# Mutating a nanobody against a LuxR-like autoinducer-binding domain

A binder for this site had to cover greasy side chains without stranding the polar groups between them. The target, a LuxR-like autoinducer-binding domain protein from Alphaproteobacteria, presented helices bearing leucine, valine and phenylalanine beside a loop that mixed an aromatic ring with hydroxyl groups.

Target: MGGQNDISTLLARLHAANPSGFAIALHIRFTSPRYLLQSYSKEWIDLYSRNGLVLQDPTVHWGFANTGTVRWSELRSQDEHGVMTLAAEHGKRFGVCVAIMEDGSRSIASFTRPDRELTDDEIAACEADLRNLHRLTQGVETFSPSVHATLKQMSIYLTHG

Starting nanobody: QVQLQESGGGLVQAGGSLRLSCAASGHSIRNYVMGWFRQAPGKEREFVGAIIVGFDITSYADSVKDRFTISRDNAKNTVYLEMNNLKPEDTAVYYCAAQRARSWFEPFEENVSYWGQGTQVTVSS

The predicted pose of the binder on its target:
């Protein structure tokens, strides 16, 4: 059982819990997610895209190679190109990367805050929320066209901001 | 600008093997998604496979899975397409392609930034 209210409630909770924002890539086919939900500022999204930072970002690399969770602080030694340093200058000082692989589909997310590390309980909640989003959104382009349209609309509002 | 030069095409018997190379110049391939497309006469260009070079992560079209392998050599700034157990339906012009990933996770097939000139592969029955 899922629906628009469940997704909206979940995203609202994630937004409130992660003040520097999040990026959630759902159901990735090679390099292309079915849905991309970002709450970062337009300025950061434009900077990131204009400079092609996605392929230099250690959190993205980790998310493609692994499942589970990792704190951003554990990835800083892999930040060869300074993507995470730049993110910190823009208020993303702490974060967690979450990656799941379920039913042959991968979803990856990062959740960030400016002030402190996420606690173990907060990380577990982020992972549970990503897994719920993954399940609620799997196959909806075929089985739930109204949810699909809503997710596409949410992607536009969250990405463009 | 990135310039892509394919080589290694030719005529091969069904069941045989062939290795295509795509040498890139201008920029390091480490920051690109690189891949291969093919086009048989009278048909639409179709995706064969791709590699996220910096992550060494590959993806393949279903029709070539387990027969084709993409690899890279960062020192030579080159990607390879190793084709095994070739079939007559693999006959096509093969194109190397590169995508500069500007946005998160743009579809490779719809967002190629640079194309090679193509190299002919012909598989005789």
């Amino acid at each position: 059982m899922g629906g628009q209210n469940d997704i909206s409630t979940l995203l609202a909770r994630l937004h409130a819990a992660n003040p520097s924002g999040f990026a959630i890539a759902l159901h990735i086919r090679f390099t292309s997610p079915r849905y991309l939900l970002q709450s970062y500022s337009k300025e950061w999204i434009d900077l990131y895209s204009r400079n092609g930072l996605v392929l230099q970002d250690p959190t993205v690399h980790w998310g493609f190679a692994n499942t589970g969770t990792v704190r951003w602080s554990e990835l800083r030694s892999q930040d060869e190109h300074g993507v995470m340093t730049l993110a910190a200058e823009h208020g993303k000082r702490f974060g967690v990367c979450v990656a799941i692989m379920e039913d042959g589909s991968r979803s990856i997310a990062s959740f960030t805050r400016p002030d402190r590390e996420l606690t173990d309980d907060e990380i577990a909640a982020c992972e549970a929320d990503l897994r719920n989003l993954h399940r609620l959104t799997q196959g909806v382009e075929t089985f739930s066209p109204s949810v699909h349209a809503t997710l596409k609309q949410m992607s536009i509002y969250l990405t463009h901001g | 600008q990135v310039q892509l030069q394919e080589s290694g095409g030719g005529l091969v018997q069904a069941g045989g093997s062939l290795r295509l190379s795509c040498a890139a110049s201008g920029h390091s391939i480490r920051n690109y998604v690189m891949g291969w497309f093919r086009q048989a006469p009278g048909k639409e260009r179709e995706f064969v496979g791709a590699i996220i070079v910096g992550f060494d992560i590959t993806s393949y079209a279903d029709s070539v899975k387990d027969r084709f392998t993409i690899s890279r050599d960062n020192a030579k700034n080159t990607v390879y397409l190793e084709m095994n157990n070739l079939k007559p339906e693999d006959t096509a012009v093969y194109y190397c392609a590169a995508q500069r990933a500007r946005s998160w996770f743009e579809p490779f097939e719809e967002n190629v930034s640079y194309w090679g000139q193509g190299t002919q592969v012909t598989v005789s029955s």

Every structure and binding outcome here was predicted by modelling, not measured. Numbering runs sequentially along each chain, and mutations always refer to the nanobody.

In the starting model, the nanobody's CDR2 loop reached both the target's Phe30–Thr31 loop and its helical patch of Leu55, Val60, His61 and Phe64. CDR1 and CDR3 added further packing and hydrogen bonds.

## Round 1: Asn31Lys and Ile52Thr

Against the target, Asn31Lys with Ile52Thr made for a worse predicted binder than the starting design. In CDR1, lysine gave up asparagine's hydrogen bond to target Gln56 and only grazed target Leu55. In CDR2, threonine kept isoleucine's contacts with target Phe30 and Thr31 but no longer reached Phe64. Either loss could have mattered, and the pair was dropped.

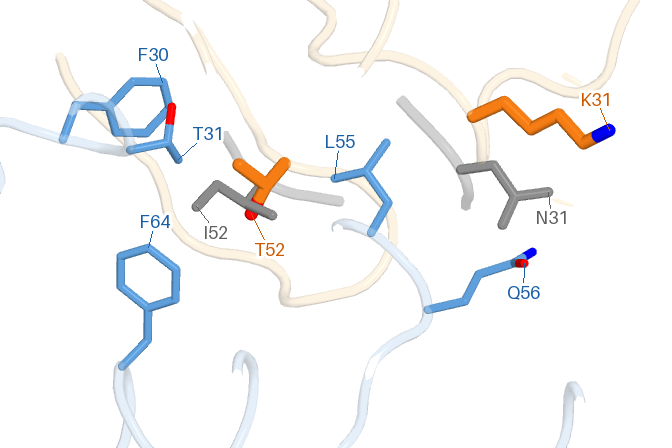
Asn31Lys and Ile52Thr near target Phe30, Thr31, Gln56 and Phe64, with old side chains gray, new ones orange and the target blue. These views use one predicted model apiece and draw its polar contacts as dashes; the discussion ignores those that don't recur across predictions.

## Round 2: Ala101Phe

Next to the starting design, the Ala101Phe variant was predicted to bind far worse. This CDR3 alanine had rested on target Leu55, and the ring added target Val54. However, the nanobody's Asn31 lost its hydrogen bond and its Ile52 left target Phe64. The bulky ring probably disturbed the fit around it.

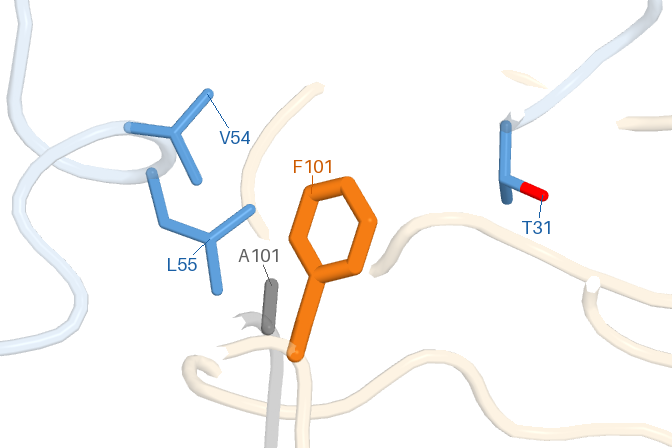
Ala101Phe beside target Val54 and Leu55.

## Round 3: Ile51Asp

Predicted binding under Ile51Asp was severely impaired. The CDR2 isoleucine had only brushed target Phe30, and aspartate made no consistent contact. The nanobody's Val33 also lost target Phe30, and its Asn31 lost target Gln56. This position usually faces a nanobody's core, where a charge could have unsettled the loop.

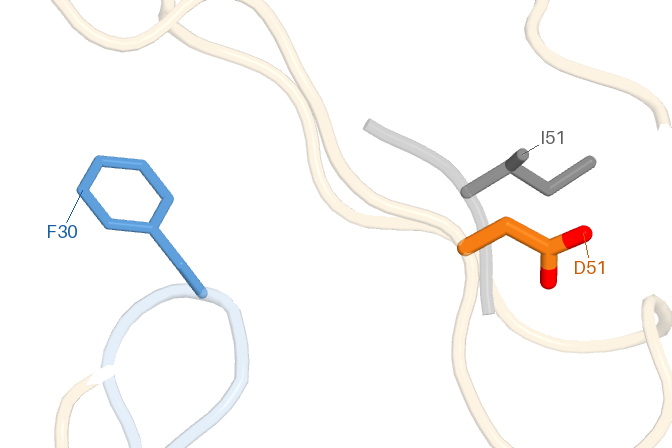
Ile51Asp near target Phe30.

## Round 4: Ile52Thr

In the computational screen, Ile52Thr alone was predicted to weaken binding. Threonine gained a hydrogen bond to target Thr31 but again lost Phe64, while the nanobody's Asn31 lost its bond to target Gln56. The new polar contact apparently did not repay the lost nonpolar packing, and the lysine of round 1 was not needed for a decline.

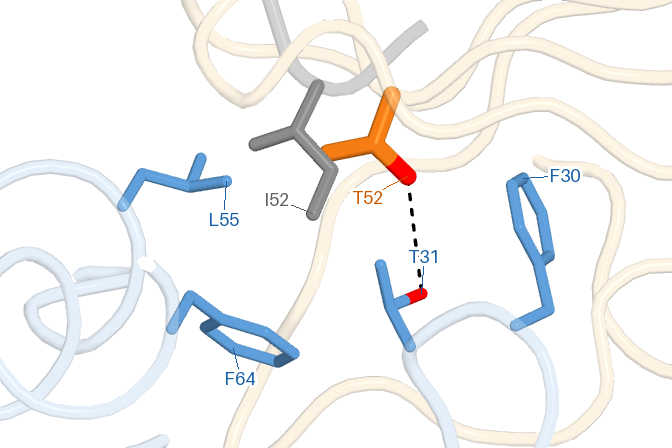
Ile52Thr with target Phe30, Thr31 and Phe64.

## Round 5: Arg102Lys

Arg102Lys made for an essentially unchanged predicted binder. The CDR3 arginine had skimmed target Tyr48, Ser49 and Arg50, whereas lysine skimmed only Ser49. Exchanging positive side chains at the periphery seemed to matter little, and the starting design stayed.

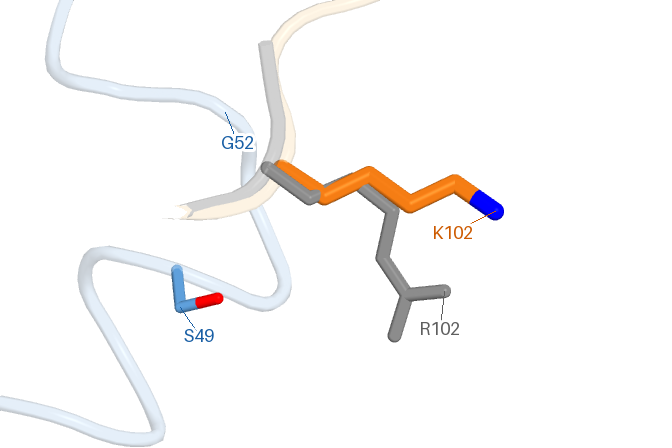
Arg102Lys near target Ser49 and Gly52.

## Round 6: Ala50Thr

Next to the starting design, the Ala50Thr variant was predicted to bind better, and it became the best design so far. The CDR2 alanine had packed against target Phe30, while threonine touched Phe30 and Thr31 only lightly.

The larger changes lay nearby. The nanobody's framework Phe47 now met target Phe30, and its Ser59 hydrogen-bonded to that residue's backbone, while its Val33 and Ile52 released the ring. The extra bulk may have reseated the target loop favorably. The bond from nanobody Asn31 to target Gln56 vanished too, so it appeared dispensable.

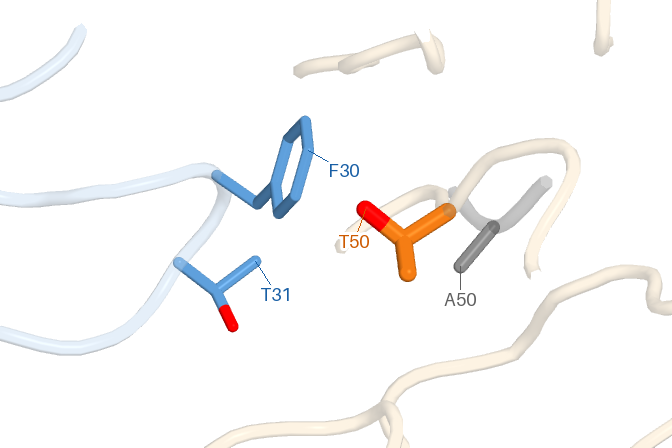
Ala50Thr beside target Phe30 and Thr31.

## Round 7: Ser59Asn and Glu106Leu

Predicted binding under Ser59Asn with Glu106Leu was improved, and both were carried forward with Thr50 as the best design so far. In CDR2, asparagine kept serine's packing on target Phe30 but not its hydrogen bond. In CDR3, glutamate had grazed target Thr31 and Ser32, and leucine grazed only Ser32.

Elsewhere, nanobody Val33 gained target Thr31 and nanobody Ala101 gained target Gly52. Nanobody Trp104 lost target Ala25 and Val60, and nanobody Phe105 lost target Thr31. These mixed changes did not clearly explain the gain, and neither mutation could be credited alone.

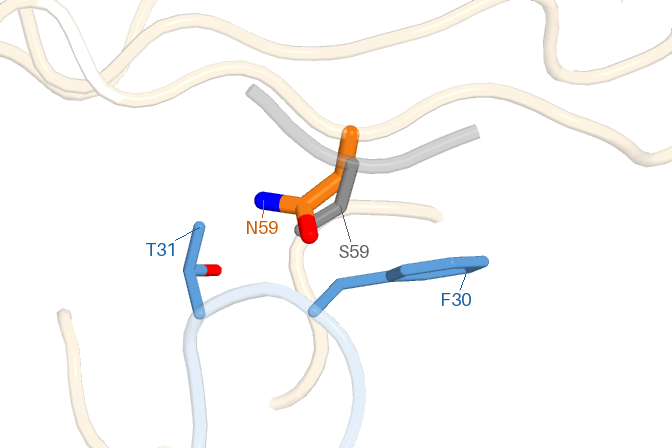
Ser59Asn near target Phe30 and Thr31.

## Round 8: Asn31Leu and Thr50Gly

Asn31Leu with Thr50Gly was predicted to weaken binding relative to the best design so far. Leucine packed on target Gln56, which asparagine now only brushed, and glycine traded threonine's light touch on target Thr31 for one on Phe30. The nanobody's Val33 and Ile52 returned to target Phe30 as its Phe47 left, partly reversing round 6. Its Trp104 gained a backbone hydrogen bond to target Thr31, but its Val33 lost target Leu55. This suggested that bulk at position 50 helped, although leucine's part was not separated.

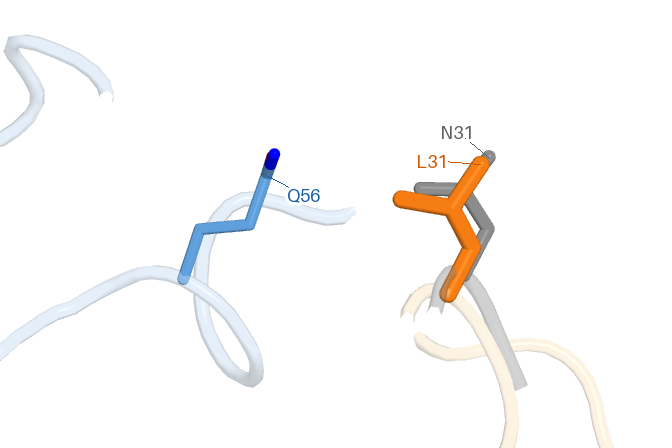
Asn31Leu beside target Gln56.

## Round 9: Gln99Phe

Gln99Phe made for a much worse predicted binder, with no reliable bound arrangement. The CDR3 glutamine had scarcely met target Thr31, so lost contact could hardly explain this. A rigid ring may have crowded the base of the loop.

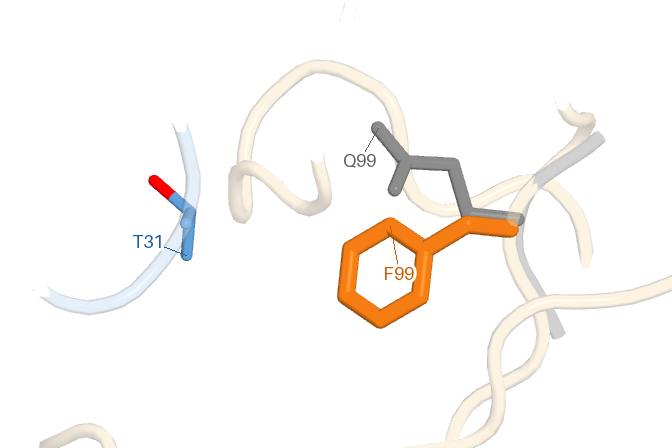
Gln99Phe near target Thr31.

## Round 10: Asn31Gly

Next to the best design so far, the Asn31Gly variant was predicted to bind about equally well, and it was not kept. Asparagine had brushed target Leu55 and Gln56, while glycine brushed only Leu55. The neighboring nanobody Arg30 gained a salt bridge to target Glu80. By this stage, the side chain at position 31 seemed to contribute little.

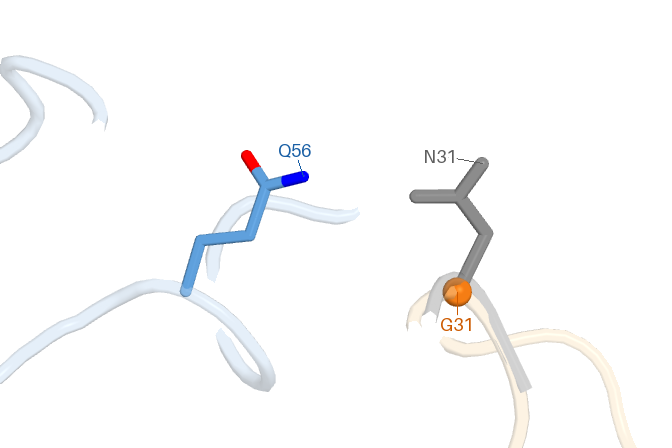
Asn31Gly near target Gln56.

## Round 11: Phe108Leu

Predicted binding under Phe108Leu was greatly impaired, and the variant could not be placed confidently on the target. The CDR3 phenylalanine had made only glancing contact with target Thr31. Its ring may instead have braced the loop from within, a job the smaller leucine might do poorly.

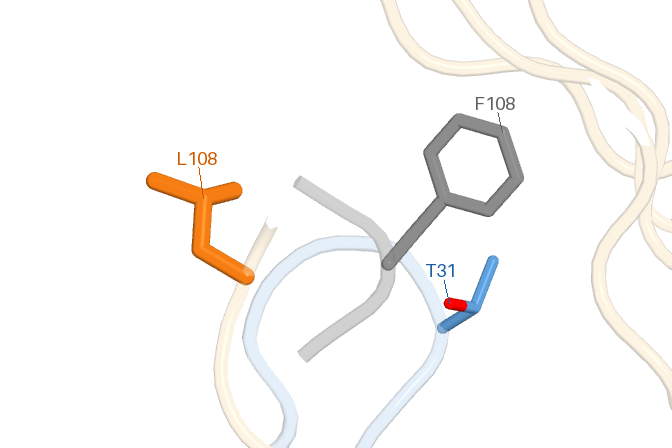
Phe108Leu near target Thr31, laid onto the earlier design's pose.

## Round 12: Phe108Ile

Phe108Ile was predicted to weaken binding sharply, again leaving no trustworthy complex. Isoleucine, like leucine, preserved the greasy character of the residue near target Thr31. Together, the two variants suggested that the ring's size or flat shape mattered beyond its hydrophobicity.

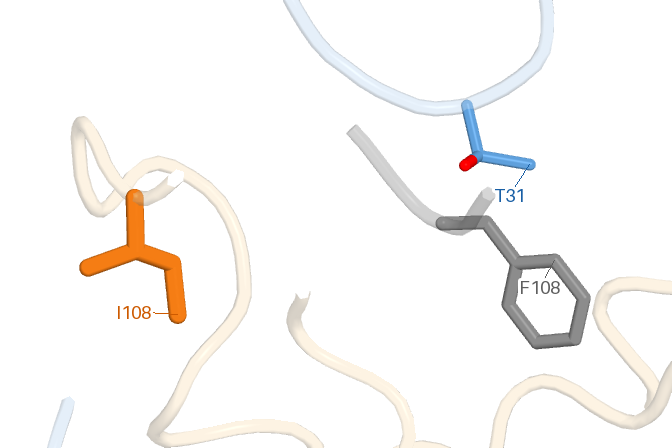
Phe108Ile near target Thr31, laid onto the earlier design's pose.

## Round 13: Asn31Ala and Phe55Thr

Asn31Ala with Phe55Thr made for a far worse predicted binder, whose placement was uncertain. Asparagine's contacts had been marginal, but the CDR2 phenylalanine had spanned target Leu55, Val60, His61 and Phe64. A small polar threonine could hardly cover that patch. Since position 31 had tolerated glycine, losing the ring was the likelier cause, though the pair did not prove it.

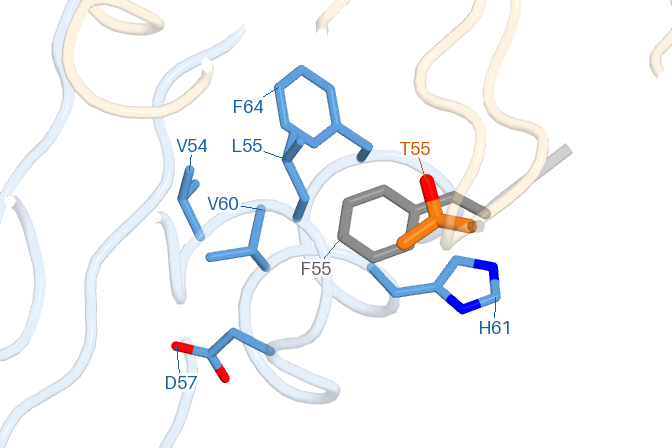
Phe55Thr at target Leu55, Val60, His61 and Phe64.

## Round 14: Pro107Leu

Next to the best design so far, the Pro107Leu variant was predicted to bind far worse, without a dependable pose. The CDR3 proline had lain only lightly against target Ser32. Because proline restricts the backbone, its replacement may have loosened the loop carrying the nanobody's Trp104 and Phe105.

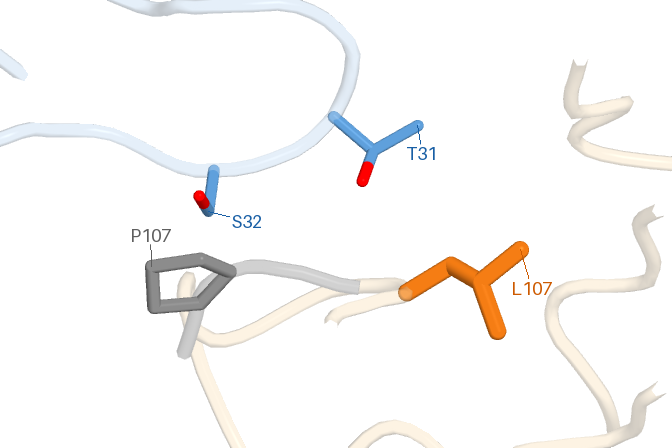
Pro107Leu near target Thr31 and Ser32, laid onto the earlier design's pose.

## Round 15: Phe55Leu

Predicted binding under Phe55Leu was heavily impaired. Leucine retained target Leu55, Val60 and His61, even adding a backbone hydrogen bond to His61, but it lost Phe64. The nanobody's Ile52 also lost target Phe64, and its Val33 lost target Leu55. The aromatic ring therefore seemed to hold a whole nonpolar cluster together.

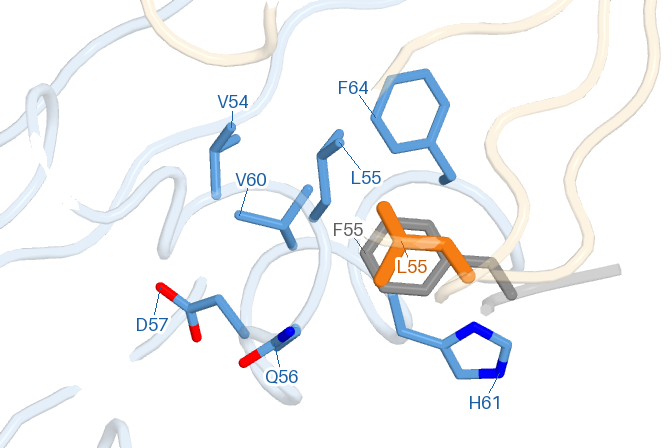
Phe55Leu at target Leu55, Val60, His61 and Phe64.

## Round 16: Ile52Thr and Ala101Gly

Ile52Thr with Ala101Gly was predicted to weaken binding drastically, and no convincing complex emerged. The CDR2 isoleucine had packed on target Thr31 and Phe64, and the CDR3 alanine on target Gly52 and Leu55. Both mutations removed nonpolar surface, and glycine could also have added flexibility. Their shares could not be separated, and neither was kept.

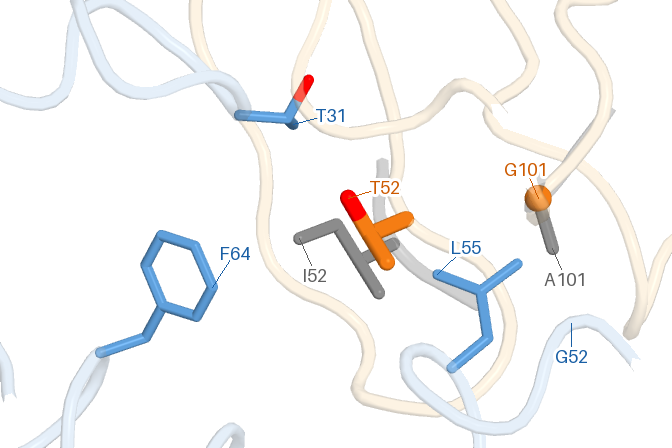
Ile52Thr and Ala101Gly with target Thr31, Gly52, Leu55 and Phe64.

## What the target wanted

The best design overall came from round 7, carrying Ala50Thr, Ser59Asn and Glu106Leu. It had a confidently modelled interface and was predicted to bind far better than the start.

Final nanobody: QVQLQESGGGLVQAGGSLRLSCAASGHSIRNYVMGWFRQAPGKEREFVGTIIVGFDITNYADSVKDRFTISRDNAKNTVYLEMNNLKPEDTAVYYCAAQRARSWFLPFEENVSYWGQGTQVTVSS

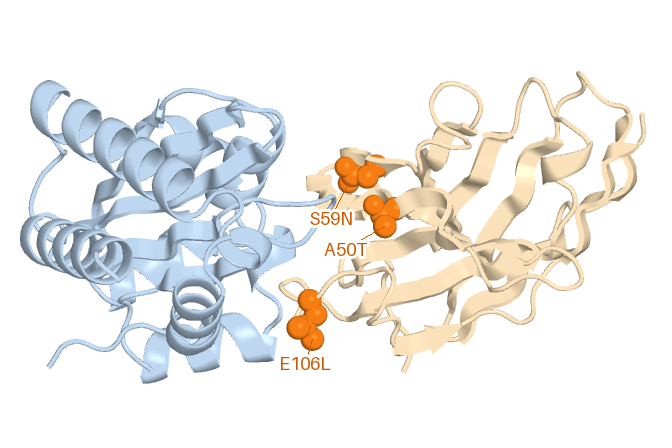
The final complex, with the target pale blue, the nanobody pale orange and the changed side chains as orange spheres.

The predictions favored nonpolar coverage of the target's helical patch, with aromatic Phe55 at the center and Ile52 and Ile57 of the nanobody against target Phe64. Target Leu55 was met by the nanobody's Val33 and small Ala101. Target Phe30 was best accommodated by the nanobody's Phe47, Asn59 and Glu109, with threonine nearby at position 50. The nanobody's aromatic Trp104 and Phe105 covered target Pro33, although neither was mutated.

The predictions also favored keeping the nanobody's Ile51, Gln99, Pro107 and Phe108, probably for loop shape, while its positions 31 and 102 allowed some change. They argued against charge at nanobody position 51, bulky rings at 99 or 101, and smaller side chains at 52, 55 or 108. New hydrogen bonds did not make up for lost packing against target Phe64.